# Side-chain requirements of a minibinder against a THUMP-like domain

The surface covered by the binder consisted of an exposed strand edge and an adjoining patch of β-sheet, where hydrophobic side chains lay among arginines and lysines. It belonged to a THUMP-like domain-containing protein from Actinomycetes.

Target sequence: MAQREARLPWARRFVVTEAMPFNVKRLRAALRDRGVGRLTVKKRGVSIEPDQLRRQLRLKGDASATCVLTRAGSTQVALLVSGP

Starting binder, 65 residues: DLANYNFRFSRFVIDIADDGKVVRVDYERPTPTPTSSGPPSAETVRAILRIIIDALPLLLEDDDD

Here is the predicted structure of the unmutated complex.
């Protein structure tokens, strides 16, 4: 019992709140609707620079979130992610 | 086409082990934003789920910004 359950390693929990085509204006609106002022940016397969993106977003708020930027075929996608 | 839709999730929970294995996915069907046309097709929903699953290892990387 315990040994088989202990086979489950310590798991991290993520909550996905939105998925959208990457667009700075849309991303800004979504983050402001959620009061996000601190944004961690993760990326794969896109040339977007995280520090430049955060400057363009001009975020305001007390909440934190993670934005994952990736590619699906020809489309750049932004995912908004938060933890409990 | 994802370019025409934004998806908002009331519940999309993913548990990932340290080795990158997804150990749990729990979600409700996403809804489009108010400015989008009607509900997404099943094909579109499957596409977005695949994107989310494929992107999960990025969440385990150290913060590099």

All structures and effects described here were computed, and none was confirmed by experiment.

In the starting model, the binder's first and second strands formed backbone hydrogen bonds along target residues R12 to A19. Its helix lay across target V68, V77, L79 and V81, and its acidic tail reached target K42. Each mutant was made from, and compared with, the best design up to that point, called the current lead. Residues belong to the binder unless identified as the target's.

## The rim of the interface

V23Y replaced a third-strand valine that only grazed target A11. Predicted affinity was essentially unchanged, and valine was retained. The tyrosine reached target L8, but this peripheral contact apparently added little.

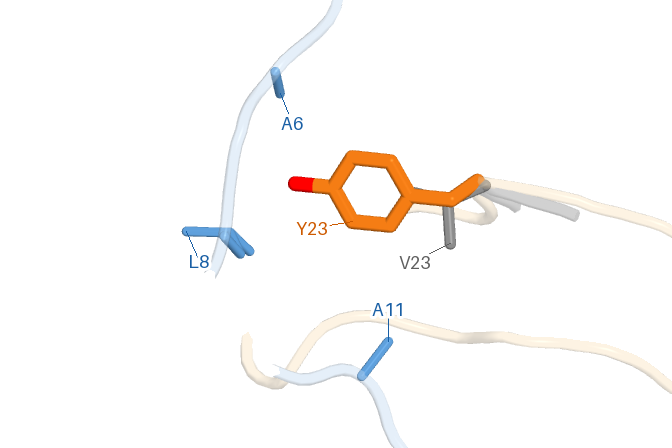
V23Y near target A6, L8 and A11, with the old side chain in gray, the new one in orange and target residues in blue. These views use one predicted model apiece and draw its polar contacts as dashes; the description keeps to bonds found in a majority of the models.

T35L altered a loop threonine that had no stable contact with the target. Predicted affinity rose, and the mutant became the current lead. The leucine lightly touched target P21 and R26. A flexible nonpolar side chain may suit the proline ring and the aliphatic stem of the arginine, although the contact was too light to explain the gain securely.

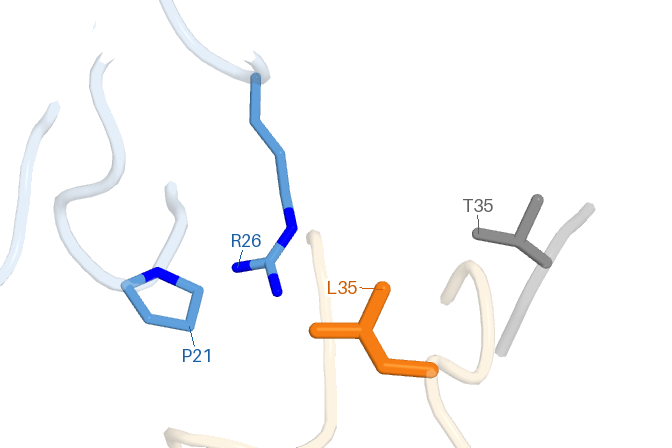
T35L beside target P21 and R26, with the old binder superimposed on the new pose.

## The strand edge and its flanking contacts

L2W+F9L+F12Y+A55M spanned much of the interface. In the first strand, F9 lay against target V16, T17, E18 and A19 and made a backbone hydrogen bond to T17, while second-strand F12 packed against and hydrogen-bonded to target V16. Loop residue L2 brushed target P21, A72 and V77, and helix residue A55 brushed target R44, V68 and L79.

This mutant was expected to be a much weaker binder and was discarded. W2 settled on target A72 and V77, M55 on target K43, R44, V68 and T70, and Y12 preserved the contacts of F12. L9, however, only skimmed target T17 and A19, and the backbone bonds from positions 7 and 9 disappeared. Loosened strand pairing was a plausible cause, though no single substitution could be blamed.

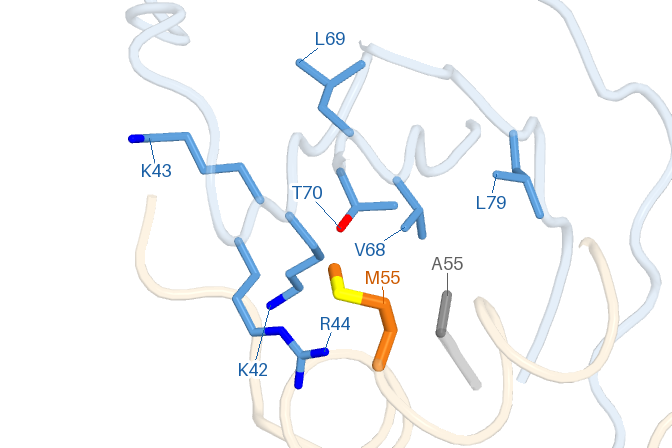
A55M among target K43, R44, V68, T70 and L79.

L60F enlarged a helix leucine that rested on target R12 and F14. Predicted affinity held level, so leucine stayed. The phenylalanine found no stable contact, while D63 gained a backbone hydrogen bond to target K42. Either the leucine's packing was dispensable or the tail compensated for its loss.

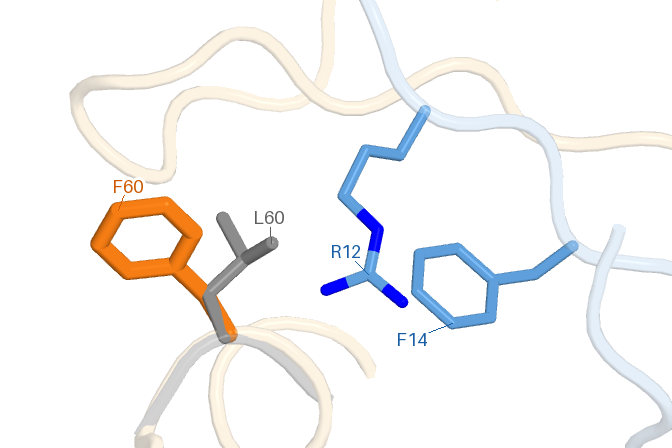
L60F with target R12 and F14.

N6F changed the loop asparagine just before the first strand, which in the current lead packed against target M20. The mutant was expected to bind about as well and was not kept. The ring contacted target E18 as well as M20, but I51 lost its packing on target V77, so gains and losses may have cancelled.

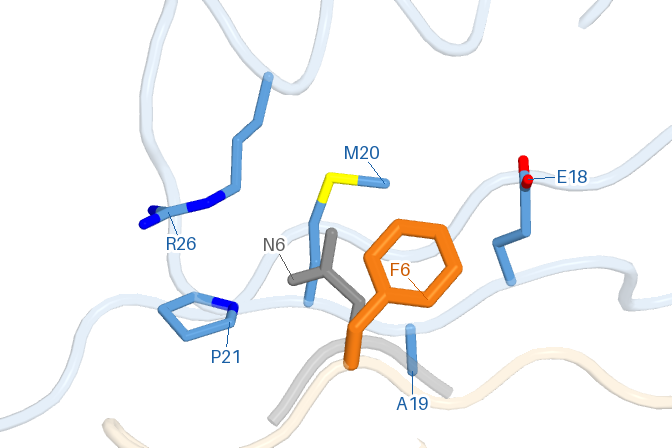
N6F alongside target E18, M20 and P21.

R8Y removed a first-strand arginine that packed against target E18 and formed a salt bridge with it. Predicted affinity fell, and arginine was retained. The tyrosine had no stable partner, F9 lost its backbone bond to target T17, and I48 left target A19. The charge pair probably helped hold the neighbouring backbone in place, which a neutral ring could not do.

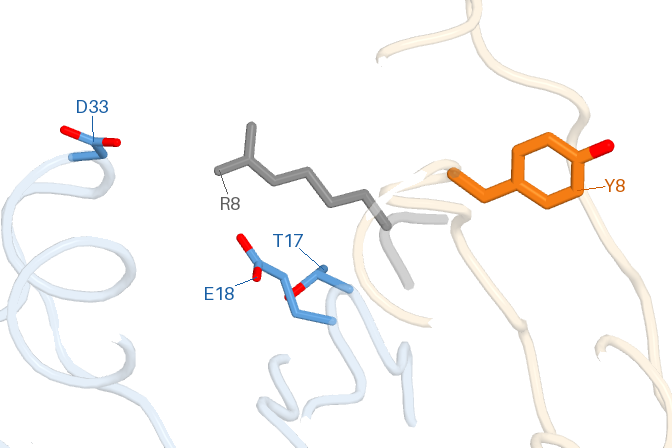
R8Y near target T17, E18 and D33.

F12L+L60A reduced both the phenylalanine on target V16 and the leucine on target R12 and F14. The result was expected to be a weaker binder and was set aside. L12 kept both the backbone bond and the packing on target V16, whereas A60 made only a backbone bond to target R12. F9 also lost contact with target A19, and I51 with target V77. Less buried nonpolar surface could explain the decline, but the two effects were not separated.

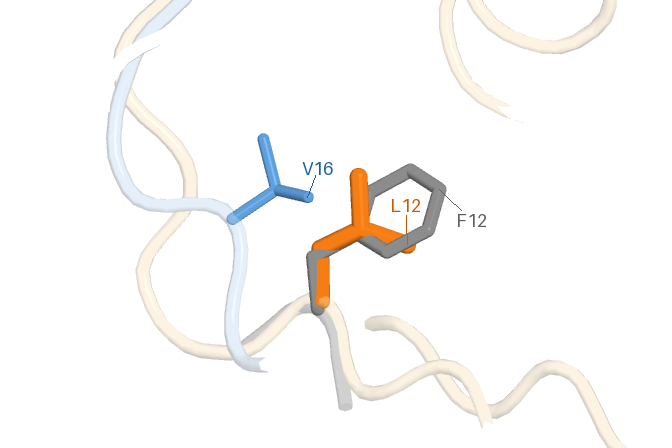
F12L against target V16.

N6V returned to the asparagine lying on target M20. This time predicted affinity rose, and valine was carried forward. It packed on the same methionine, so the contacts alone did not explain the gain. Because phenylalanine had made no difference, hydrophobicity seemed insufficient; valine's compact, β-branched shape may have favored an extended backbone leading into the strand.

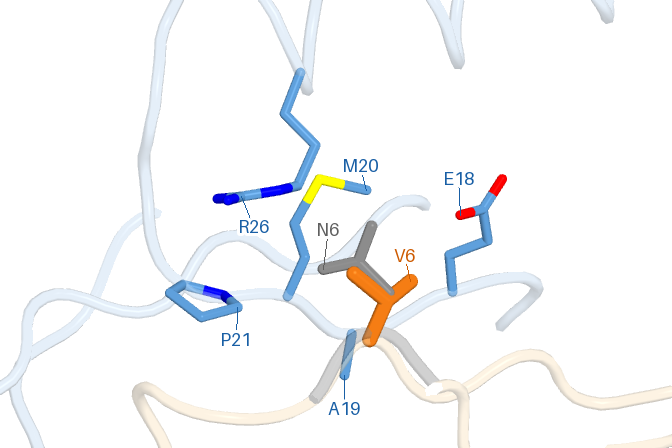
N6V alongside target E18, M20 and P21.

## The loops and the first strand

D62N neutralized a tail aspartate in marginal contact with target K42. No appreciable change in affinity was predicted, and the current lead stood. The asparagine made no lasting contact, suggesting that the charge here had contributed little.

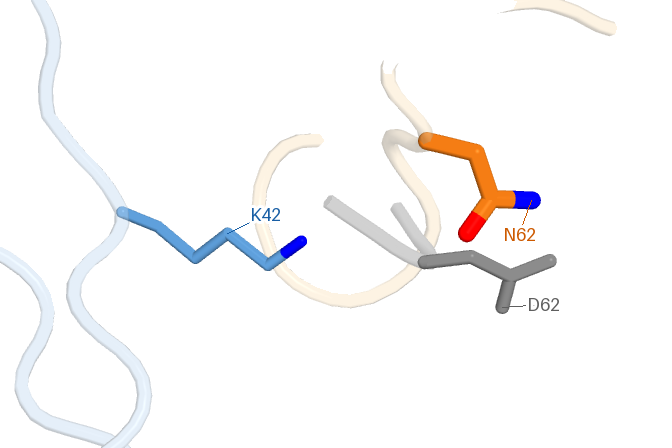
D62N near target K42.

L35F exchanged the loop leucine, by then packed against target P21, for an aromatic residue. Predicted affinity dropped, so leucine remained. The phenylalanine did not engage the target. With threonine also inferior, the site appeared to prefer an aliphatic side chain able to fit against the proline.

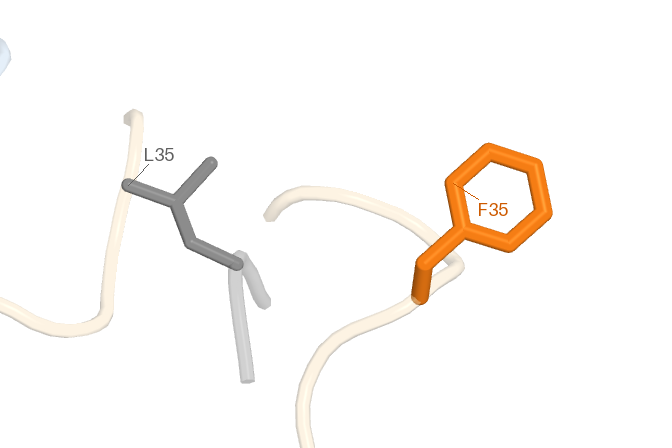
L35F, with the old binder superimposed on the new pose and no target residue close enough to draw.

F9W+F12Y enlarged the ring lying along target V16 to A19 and added a hydroxyl to the ring on target V16. Predicted affinity fell sharply, and neither substitution was kept. Both positions retained their backbone bonds but lost their original packing, with W9 contacting target R34 instead. V6, L35 and I52 also came away from target M20, P21 and L79, respectively. The indole may have been too large for the site, although the tyrosine could have contributed.

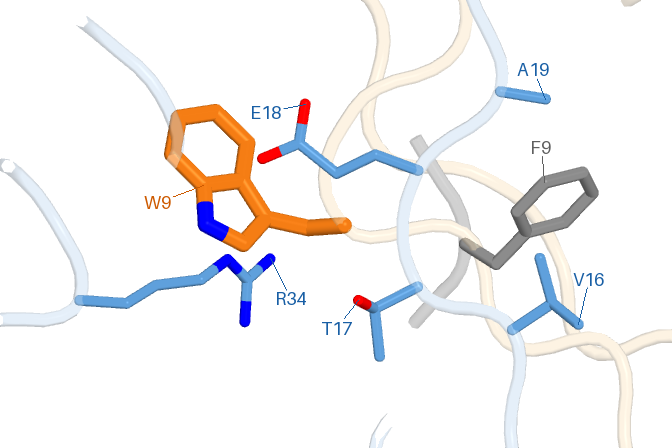
F9W with target V16, T17, E18, A19 and R34.

## The helix and the tail

E61S shortened a tail glutamate that made a backbone hydrogen bond to target K42. Predicted affinity stayed where it was, and glutamate was retained. Serine made the same bond, as would be expected of a main-chain interaction.

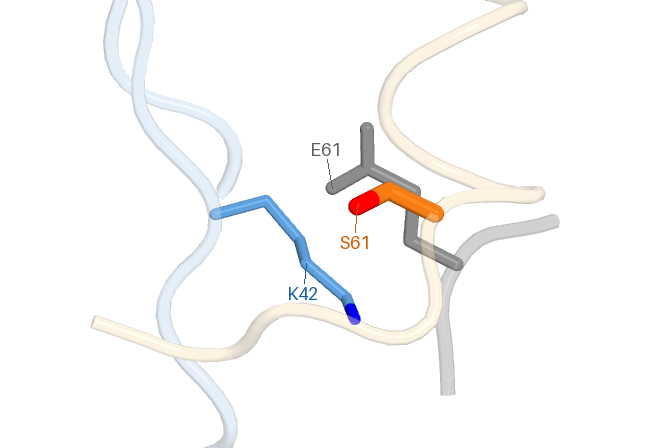
E61S beside target K42.

A3P+D15S+D54S+A55L altered a loop, the second strand and the helix. A3 had lightly touched target P21 and T75, D15 had packed and formed a salt bridge with target R13, D54 had made a backbone bond to target R44, and A55 had grazed target V68 and L79.

A large fall in predicted affinity ruled this mutant out. P3 packed on target T75, S54 kept the backbone bond, and L55 contacted target R44, V68 and T70. S15 lost the salt bridge and made only glancing contacts. Removing acidic residues from a basic surface may have been costly, as may crowding beneath the helix at position 55, but neither was tested alone.

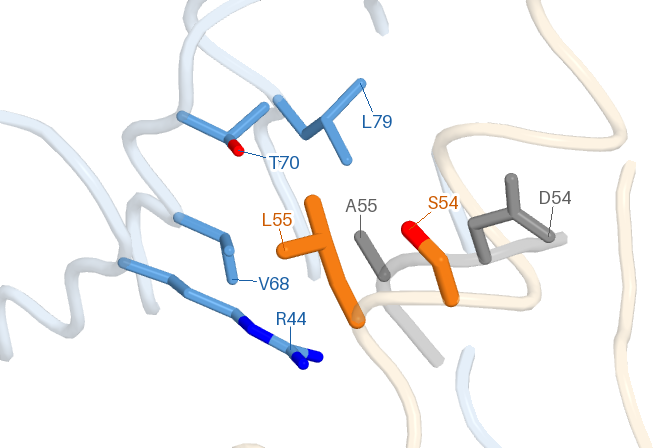
A55L and D54S facing target R44, V68, T70 and L79.

L56A+D65Q changed a helix leucine and the terminal aspartate, neither of which had a stable target contact in the current lead. The mutant was expected to be a stronger binder, and both substitutions were adopted. Neither new residue engaged the target, but F7 gained packing on target A19 and L59 on target V68. Any benefit was presumably indirect, and its origin remained unclear.

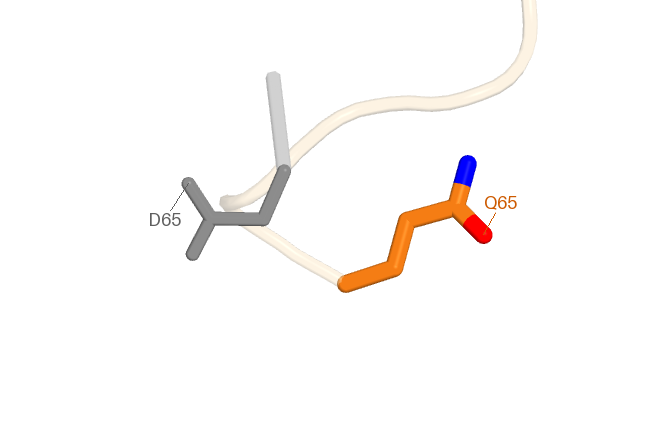
D65Q, with the old binder superimposed on the new pose and no target residue within drawing range.

L2Y+F12W+I51V+D62W introduced larger aromatic residues and trimmed a helix side chain. Beforehand, L2 skimmed target P21 and A72, F12 paired with target V16, I51 packed on target A72, and D62 just reached target K42.

Predicted affinity fell steeply, and the current lead was kept. Y2 made no stable contact, W12 stayed on target V16, V51 touched target A72 and L79, and W62 spread over target F14, T66, V81, S82 and G83. Meanwhile F9, though unchanged, lost its packing on target V16, T17 and E18. The added bulk may have displaced the first strand, at a cost that the new tail contacts could not repay.

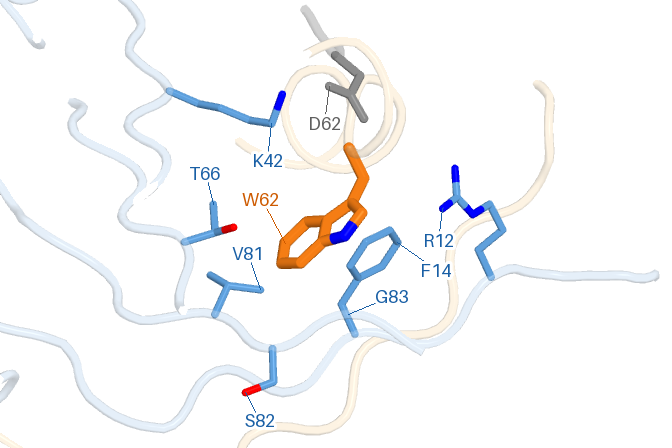
D62W near target F14, T66, V81, S82 and G83, with the old binder superimposed on the new pose.

I16L+S37G+I48M+D63E combined a tail substitution with others in the second strand, a loop and the helix. I16 packed on target F14 and made a backbone bond to target R12, S37 had no stable contact, I48 rested on target A19, and D63 brushed target K42.

Predicted affinity rose, and the whole set was carried forward. L16 preserved the isoleucine's contacts, G37 remained free of the target, and M48 reached target V77 as well as A19. E63 formed a salt bridge with target R54, hydrogen-bonded to the backbone of target V41, and packed on target V41 and P50, albeit close to the like charge of target D51. The longer reach of glutamate and methionine offered a reasonable explanation, though neither was isolated.

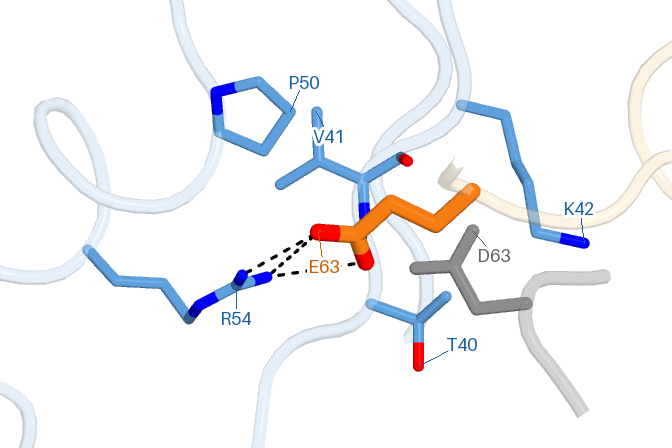
D63E among target V41, K42, P50 and R54, with the old binder superimposed on the new pose.

K21R+I51V changed a loop lysine without stable target contacts and the helix isoleucine on target A72. The mutant was expected to bind about as strongly as the current lead, which was retained. R21 stayed clear of the target, and V51 packed on target V77 instead, apparently an even trade between neighbouring nonpolar sites.

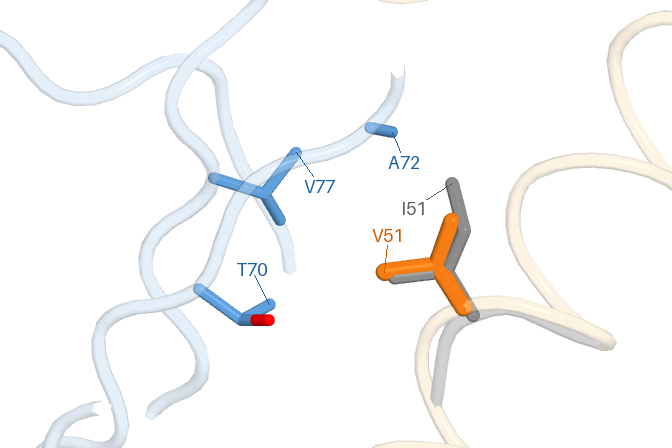
I51V near target T70, A72 and V77.

## The complete interface

The best design carried N6V+I16L+T35L+S37G+I48M+L56A+D63E+D65Q. Its interface was modelled with confidence, and it was expected to be a much stronger binder than the starting design.

Final sequence: DLANYVFRFSRFVIDLADDGKVVRVDYERPTPTPLSGGPPSAETVRAMLRIIIDAAPLLLEDEDQ

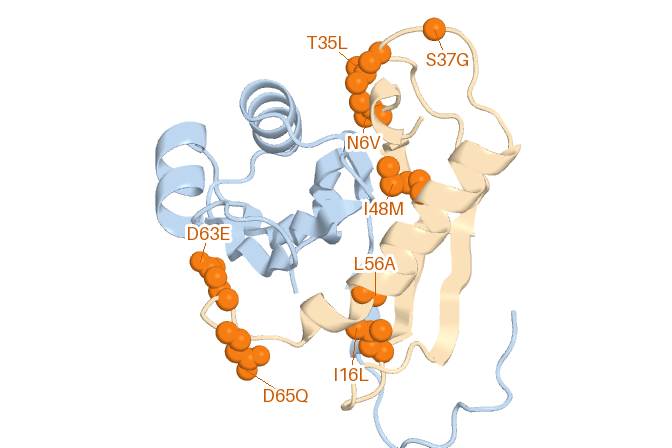
The final complex, with the target in pale blue, the binder in pale orange and side chains that differ from the start as orange spheres.

The predictions favored a binder with intact backbone pairing along target R12 to A19. Phenylalanines at 9 and 12 covered this edge, supported by arginine at 8 opposite target E18 and, less certainly, aspartate at 15 opposite target R13. Nearby, they favored a compact valine at 6 against target M20 and leucine at 35 against target P21.

On the sheet, the preferred helix presented aliphatic residues at 48, 51, 52, 58 and 59 to target A19, V68, A72, V77, L79 and V81, with a small alanine at 55. In the tail, a glutamate at 63 reached target R54, while the acids at 61 and 62 were individually replaceable.

The predictions argued against an aromatic residue at 8 or 35. They also disfavored replacing F9 or F12 or enlarging A55, although those changes were seen only in combinations. Above all, added bulk did not pay when it came at the expense of F9's fit along the target's strand edge.